# A nanobody against a bacterial ferritin-like protein

The target is a bacterial protein containing a ferritin-like domain. The site is mostly helical, with charged side chains surrounding a few hydrophobic ones.

Target sequence: MKSRIFVKNLVQEIYRAHEAKKDIVLPGTQTSELPVEIIKHWLNFAVYYERTAVAFIGKWIKDYTQPDVIINFAHQIEDEANHYVWLRKHLASYGILPEDFTPPEEWRYLMEEYYPSLPTLVERLAAHNIASETGVLGFMEFNMNRFPPGIKETVAKVAKDELYHVTFGERLLIKYCITEELQEKARKATFEALDLMKKAREVFVSI

Starting nanobody sequence: QVQLQESGGGLVQPGGSLRLSCAASGTSLFYGYLGWYRQAPGKERELVASIFAAEDTEYAESVEGRFTISRDNVKNTLYLQMNSLKPEDTAMYYCRDEYRESWGQGTQVTVSS

A model of the two together, with the target as the first chain:
């Protein structure tokens, strides 16, 4: 399949998968603000996510010599590091240290084993940059008005950066995901990631 | 569901220009596959321009070289710059978020001869 058509179709399927899971939401009624314990809960996971993203993208970037891959992953590493610093500040305002957080096994596997283990560029881009980041973006957009103003401002900046990560992921997939073999790998990694993310979200909302 | 709102339509003379804008509701961000469509009286809705992966653009043959689709990430707004307008460009113009499959309400463009 032509890579442009493949990528358009894949991303369409990803958005349909996210829509089918939209009712896995934070507990409580839709109000102007989340309960403080839910905010703390979310911040713990968000800080964990951003720090581990720096780590696995840092592992990935050493595999490449292509200038366009290197510059975009380097930009993403900086973005994720900034997100970690901003969100960590908010978590600290509640007296919580990221070092005291132990992620549930579903999150640890996803972030510390699954993503780092992906072997190819097309699997890495499809699974994380597109499948995962669009899910994270959708979750933040849905809940944006439920955060206190200071945290809402941070979430808005994070969401804008995540959109950039999705966008360059699409561009690089169009360029590099050019064979049926690569397309099959990208598709398989996409749906594996979507399944793992669904399980991770179910655990997150059950607490 | 993303709610979309177009603006910038109106009456213009042949050879004139208009810029259409499309804004997403609330905190929604436009994702990477967006389009402008138009529907002339008595005709079916047709794709005018699309933008994919930030800068990958496609145009209907009838508007290529005259219309430019663009996105402003700061303003979270999709644009259609329409230059050298012709009476044949008279239509209701709609934006669409292709991935979310969401339509705007439309904005009328009328090019009077």
């Amino acid at each position: 399949m032509k890579s442009r058509i493949f990528v358009k179709n894949l991303v369409q399927e990803i958005y349909r998968a996210h829509e089918a899971k939209k009712d896995i939401v934070l507990p409580g009624t839709q109000t102007s603000e989340l309960p403080v314990e839910i905010i703390k809960h979310w911040l713990n996971f968000a800080v964990y996510y951003e720090r581990t993203a720096v780590a696995f993208i840092g592992k990935w970037i050493k595999d490449y010599t292509q200038p366009d891959v290197i510059i975009n992953f380097a930009h993403q590493i900086e973005d994720e590091a900034n997100h970690y610093v901003w969100l960590r500040k908010h978590l600290a305002s509640y007296g919580i240290l990221p070092e005291d957080f132990t992620p549930p096994e579903e999150w640890r596997y996803l972030m510390e084993e699954y993503y780092p283990s992906l072997p190819t560029l097309v699997e890495r881009l499809a699974a994380h940059n597109i499948a995962s980041e669009t899910g994270v973006l959708g979750f933040m957009e849905f809940n944006m008005n439920r955060f206190p103003p200071g945290i809402k401002e941070t979430v808005a900046k994070v969401a804008k950066d995540e959109l950039y990560h999705v966008t360059f992921g699409e561009r690089l997939l169009i360029k590099y995901c050019i064979t049926e073999e690569l397309q099959e790998k990208a598709r398989k990694a996409t749906f594996e990631a979507l399944d793992l993310m669904k399980k991770a979200r179910e655990v997150f909302v059950s607490i | 569901q993303v709610q979309l709102q177009e603006s910038g339509g109106g009456l213009v003379q042949p050879g004139g220009s208009l810029r259409l804008s499309c804004a997403a509701s609330g905190t929604s961000l436009f994702y990477g596959y967006l389009g402008w469509y138009r529907q002339a009286p008595g005709k079916e809705r047709e794709l005018v321009a699309s933008i994919f992966a930030a800068e990958d653009t496609e145009y209907a043959e009838s508007v290529e070289g005259r219309f430019t689709i663009s996105r402003d990430n700061v303003k979270n707004t999709l644009y259609l710059q329409m230059n050298s307008l012709k009476p044949e460009d008279t239509a209701m113009y709609y934006c669409r978020d292709e991935y979310r499959e969401s339509w705007g309400q439309g904005t009328q463009v009328t090019v009077s001869s």

Nothing here is measured: structures and binding outcomes alike are computed. Residues are numbered sequentially along each chain, not by an antibody scheme. Each round tests one nanobody mutation against the template, the best design so far.

## CDR3 and CDR1 around target E141, Y15 and E170

Round 1 mutates R to N at position 100, in CDR3, and predicted affinity decreases sharply. R100 forms a salt bridge with target E141, which the shorter, neutral N cannot reproduce. The mutant has no reliable placement on the target, so its contacts are unknown.

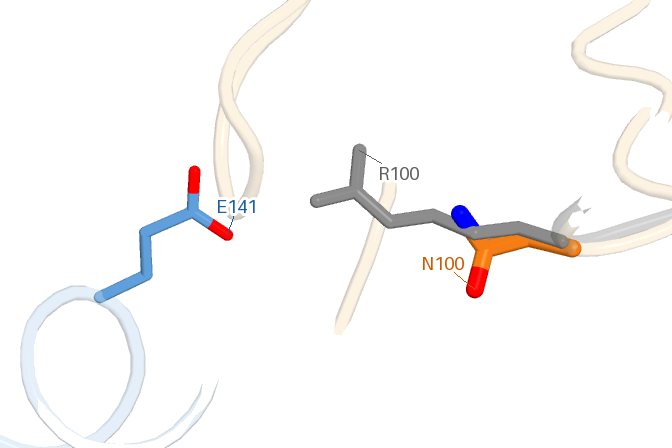
R to N at position 100, overlaid on the template's pose near target E141, with the old side chain gray, the new one orange and target residues blue. Here and below, any dashes link polar atoms that lie close in one sampled model; the description keeps to bonds found in a majority of the models.

In round 2, Y to W at position 99 is predicted to impair binding severely. Y99 lies against target V11, Q12 and Y15 and hydrogen-bonds to E170. The mutant's position is uncertain, but W is bulkier and lacks the hydroxyl, and either difference could matter.

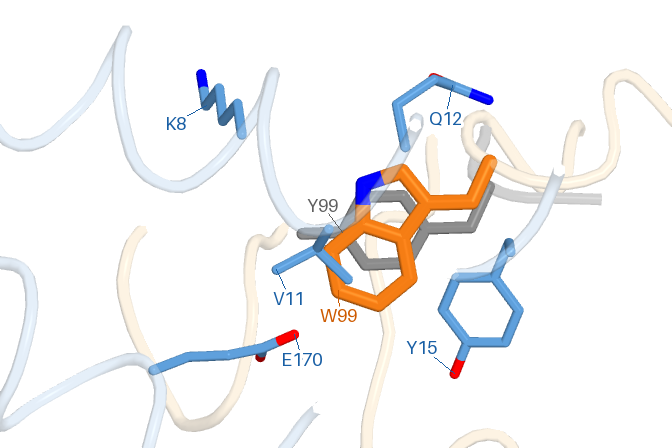
Y to W at position 99, overlaid on the template's pose among target K8, V11, Q12, Y15 and E170.

Round 3 changes F to K at position 30, in CDR1, which is predicted to weaken binding greatly. F30 only grazes target L163, and the mutant cannot be placed with confidence, so the contacts do not explain the loss. The ring may help shape the loop.

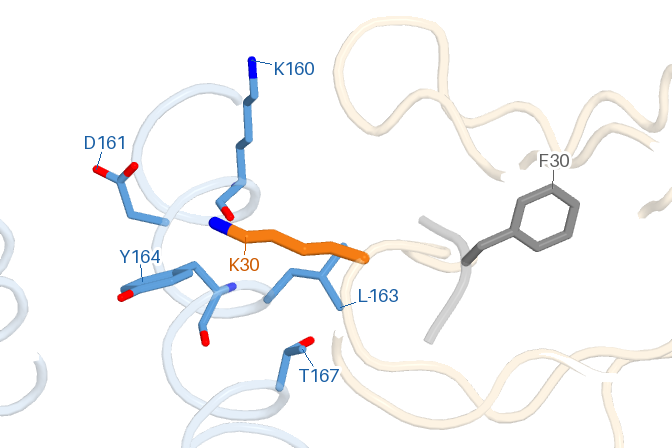
F to K at position 30, overlaid on the template's pose near target K160, L163 and Y164.

With Y to R at position 99 in round 4, predicted affinity decreases. R still meets target V11 and Y15 and swaps the hydrogen bond to E170 for a salt bridge. It loses Q12, however, and nanobody L29 leaves target A159. Pairing charges apparently does not make up for the ring's fit.

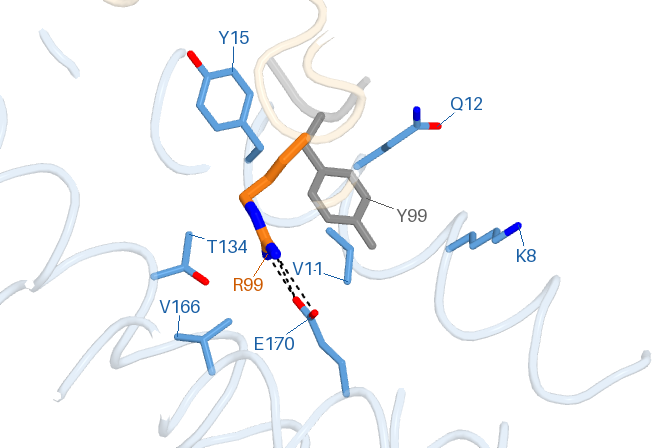
Y to R at position 99, with target V11, Q12, Y15 and E170.

Round 5, Y to I at position 31, is predicted to improve binding. Y31 touches target Y15, L137 and L163, whereas I31 keeps only Y15. Elsewhere, nanobody L29 gains target K160, F52 trades E170 for R4, and Y99 settles against E170. The smaller hydrophobic side chain may let the loops seat better. I31 enters the template.

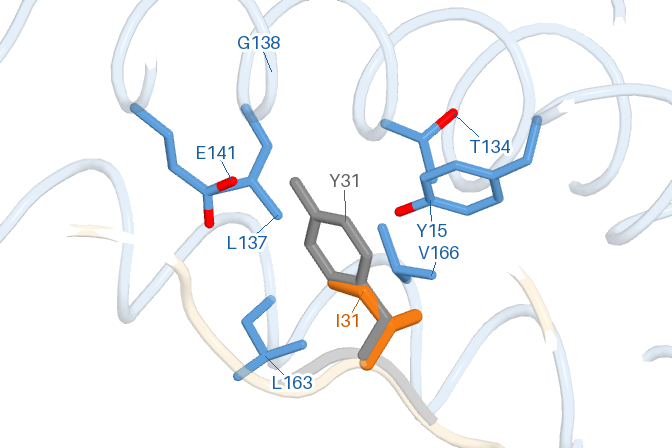
Y to I at position 31, with target Y15, L137 and L163.

Y to F at position 99, in round 6, is predicted to diminish binding sharply. Removing the hydroxyl removes the hydrogen bond to target E170, and the ring loses Y15 while touching V11 and Q12. Nanobody T27 and L29 also lose their hydrogen bonds to target E141, suggesting that the hydroxyl helps position the wider interface.

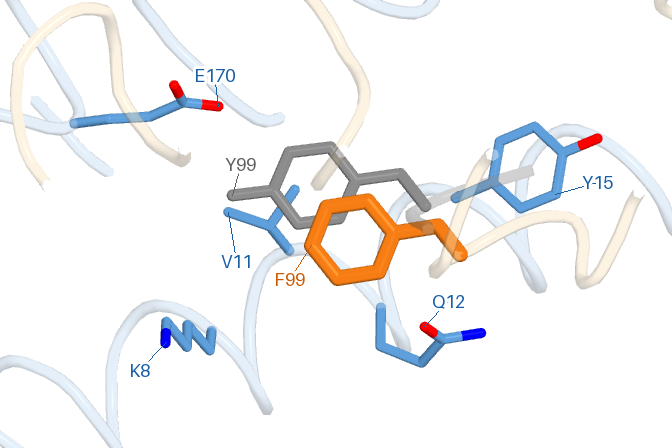
Y to F at position 99, with target V11, Q12, Y15 and E170.

## CDR2 and its neighbors, from target R171 to K8

Round 7 mutates A to L at position 53, in CDR2, and predicted affinity increases. L keeps the backbone hydrogen bond to target R171 and adds side-chain contact with E170 and R171, probably covering their nonpolar stems. Nanobody Y99 also gains target K8, though contacts including F52 with target V7 are lost. L53 is carried forward.

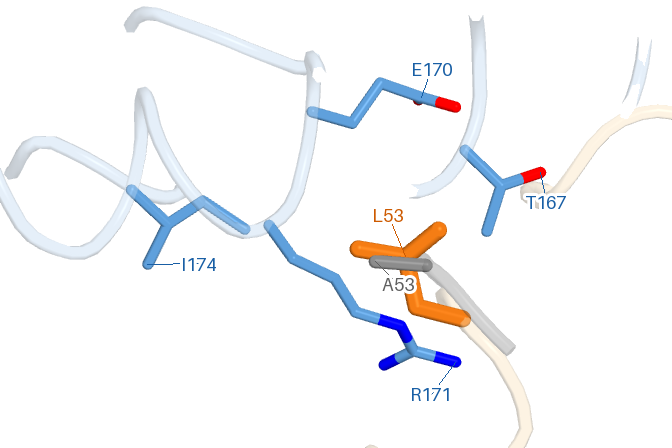
A to L at position 53, with target T167, E170, R171 and I174.

In round 8, L to E at position 53 is predicted to weaken binding. E still rests against target R171 but loses the backbone hydrogen bond. It also brings a negative charge close to target E170, a likely source of repulsion.

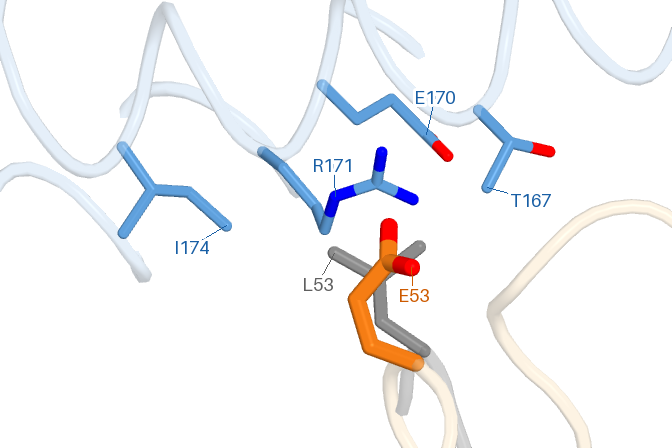
L to E at position 53, beside target E170 and R171.

Round 9 places Y to E at position 33, in CDR1, and is predicted to impair binding heavily. Y33 lies along target K8, and E keeps that contact while adding a salt bridge. However, nanobody I31 moves from target Y15 to L137, F52 leaves R4, and E98 loses its backbone hydrogen bond to Q12. The ring may support an arrangement worth more than the new charge pair.

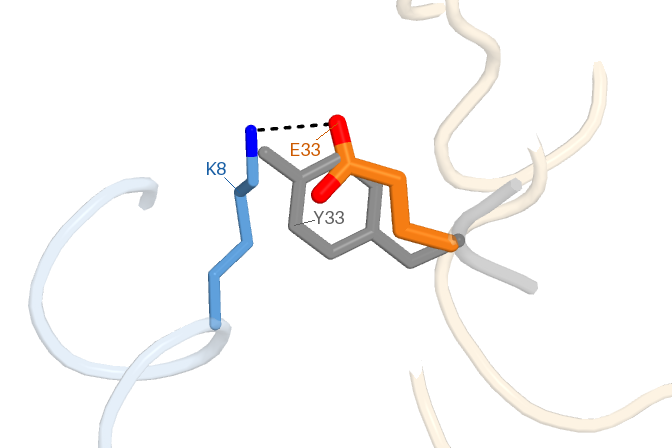
Y to E at position 33, beside target K8.

With F to W at position 52 in round 10, predicted affinity decreases steeply. F52 touches target R4, K8 and I174, and W loses K8. Farther away, nanobody T27 leaves target M144 and I31 leaves Y15. The larger ring may disturb how the nanobody sits.

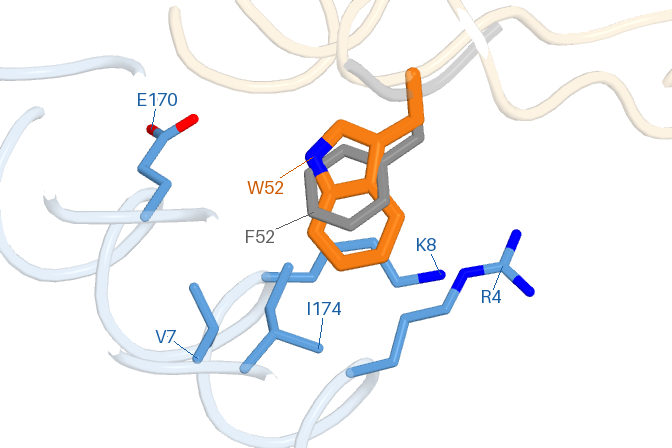
F to W at position 52, with target R4, K8 and I174.

Round 11, L to N at position 53, is predicted to diminish binding. N only brushes target R171 and I174, without L's close fit or backbone hydrogen bond. Since N is neutral, this position seems to value nonpolar surface, beyond simply avoiding negative charge.

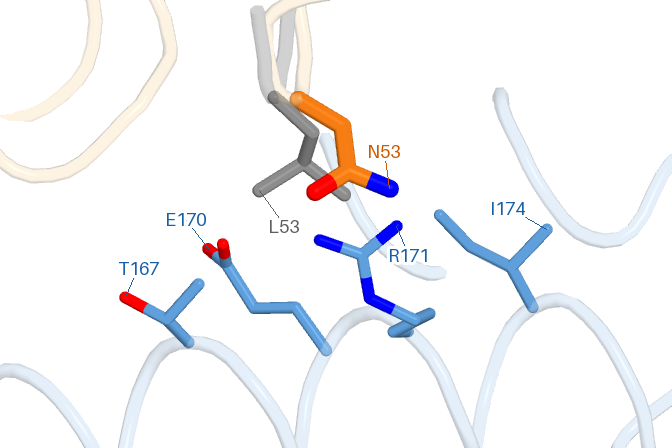
L to N at position 53, with target E170, R171 and I174.

## The polar contacts at target E141 and R16

Round 12 changes R to H at position 100, which is predicted to weaken binding drastically. In the template, R100 lies against target Y15 and pairs with E141. The mutant yields no trustworthy arrangement. Like N, H is shorter and usually uncharged, so reach and positive charge probably matter here.

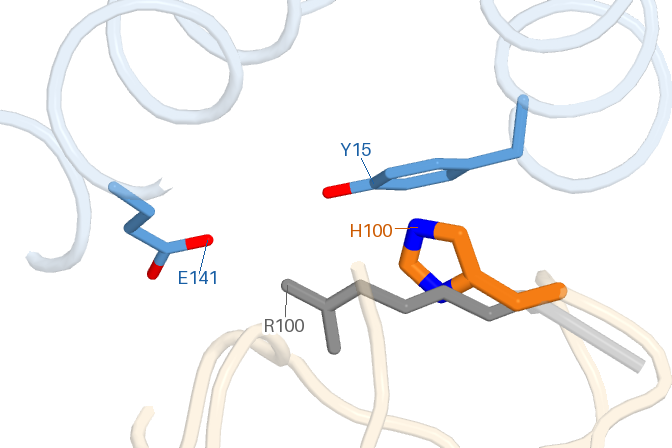
R to H at position 100, overlaid on the template's pose near target Y15 and E141.

In round 13, S to G at position 28 leaves predicted affinity essentially unchanged. Both residues merely skim target E141, so the hydroxyl of this CDR1 residue seems to contribute little. The template keeps S.

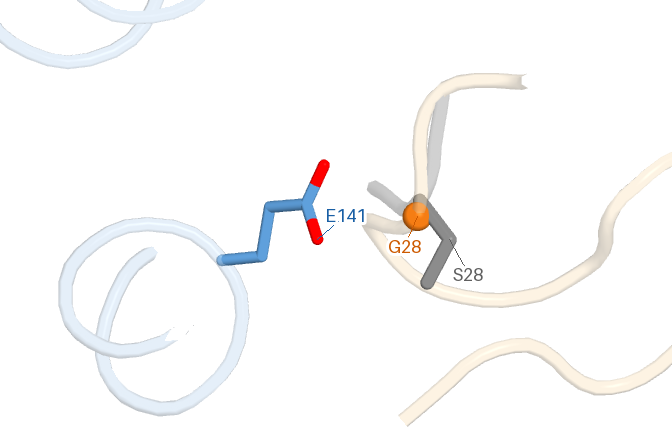
S to G at position 28, beside target E141.

E to T at position 101, in round 14, is predicted to impair binding. E101, in CDR3, touches target Q12 and forms a salt bridge with R16. The short, neutral T makes no lasting contact with the target, which likely accounts for the loss.

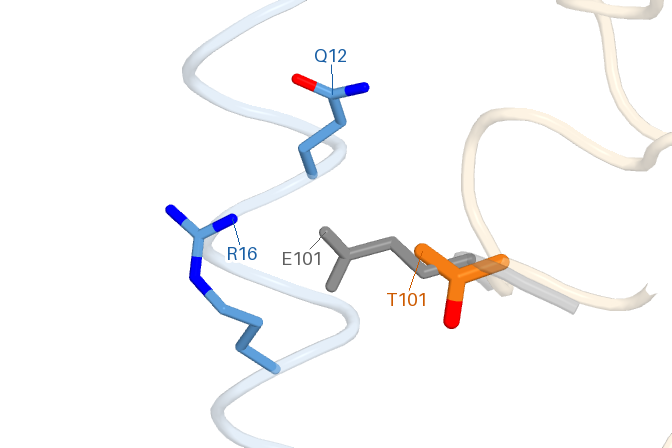
E to T at position 101, with target Q12 and R16.

Round 15 mutates S to Y at position 28 and is predicted to boost binding. The ring lies against target E141, which S hardly reaches, and neighboring nanobody L29 regains target K160. The broader surface plausibly steadies this edge of CDR1. Y28 joins the template.

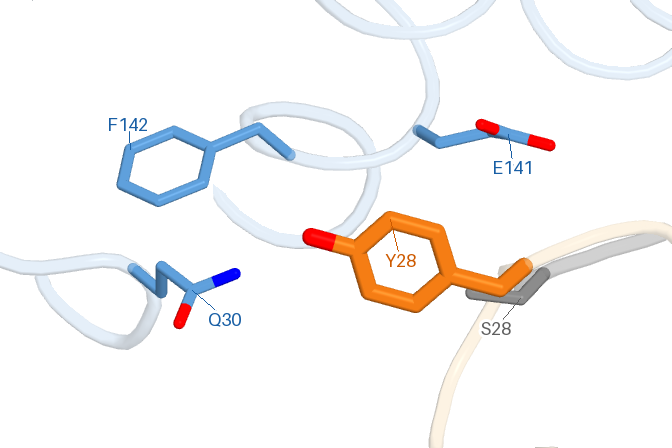
S to Y at position 28, with target Q30, E141 and F142.

With Y to R at position 28 in round 16, predicted affinity decreases. Despite its opposite charge, R makes only glancing contact with target E141 and forms no salt bridge. A flat ring appears to suit this spot better than a flexible, charged chain.

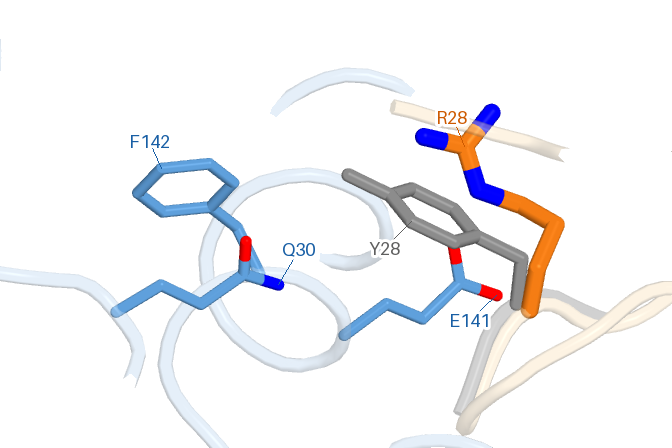
Y to R at position 28, with target Q30, E141 and F142.

## CDR3 between target K8 and E170

Round 17, Y to I at position 99, is predicted to diminish binding greatly. I keeps target V11, Q12 and Y15 but loses K8 and E170, including the hydrogen bond. The nanobody shifts, and its T27 and L29 lose their hydrogen bonds to target E141. Hydrophobic contact alone seems unable to hold it in place.

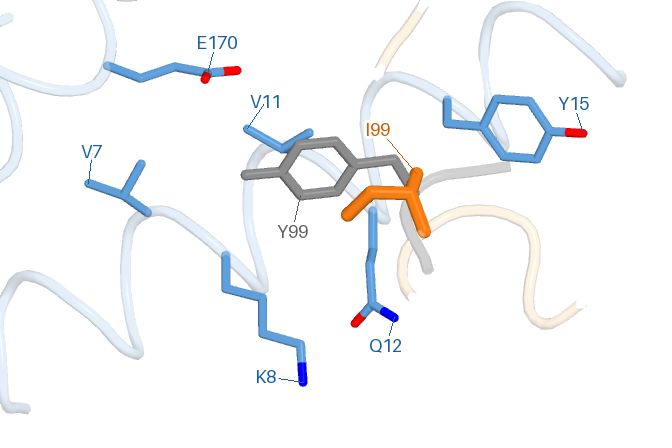
Y to I at position 99, with target K8, V11, Q12, Y15 and E170.

Round 18 repeats Y to F at position 99 on the current template, and predicted affinity decreases sharply. F retains target K8, V11, Q12 and Y15 and gains a backbone hydrogen bond to Q12, but loses E170. Nanobody Y28 also leaves target E141, and L29 leaves K160 and L163. With the ring's other contacts preserved, the hydroxyl's bond to E170 looks decisive.

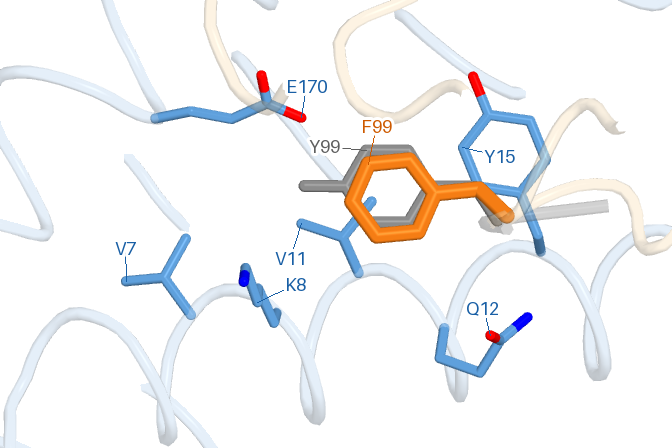
Y to F at position 99, with target K8, V11, Q12, Y15 and E170.

## The whole interface

The best design is the template from round 15, carrying Y28, I31 and L53. Its interface is modelled with confidence, and its predicted affinity is far above that of the starting nanobody.

Final nanobody sequence: QVQLQESGGGLVQPGGSLRLSCAASGTYLFIGYLGWYRQAPGKERELVASIFLAEDTEYAESVEGRFTISRDNVKNTLYLQMNSLKPEDTAMYYCRDEYRESWGQGTQVTVSS

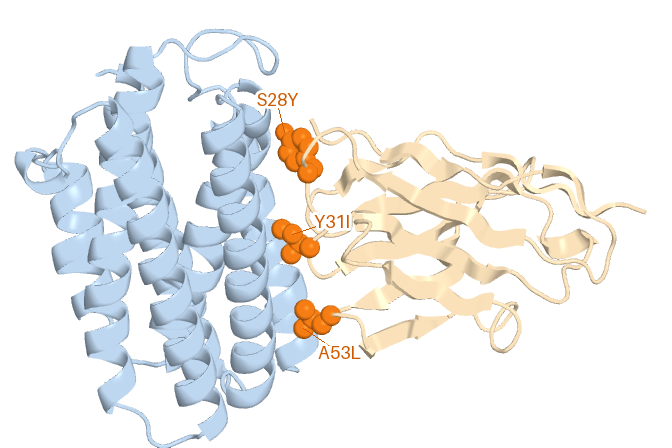
The final complex, with the target pale blue, the nanobody pale orange and the mutated side chains as orange spheres.

The predictions favor a CDR3 with Y at position 99, its ring against target V11, Q12 and Y15 and its hydroxyl bonded to E170. Beside it, they favor long, charged side chains: R100 for target E141 and E101 for R16.

In CDR1, they favor rings at positions 28, 30 and 33, with Y28 against target E141 and Y33 along K8, and the compact, hydrophobic I31 against Y15. In CDR2, they favor F52 among target R4, K8 and I174, and nonpolar L53 across E170 and R171.

The models disfavor enlarging the rings at nanobody positions 52 and 99 to W, putting short, neutral residues at 100 or 101, and placing E or N at 53. They also disfavor trading a ring for a charge at 28, 30, 33 or 99, even where a new salt bridge forms.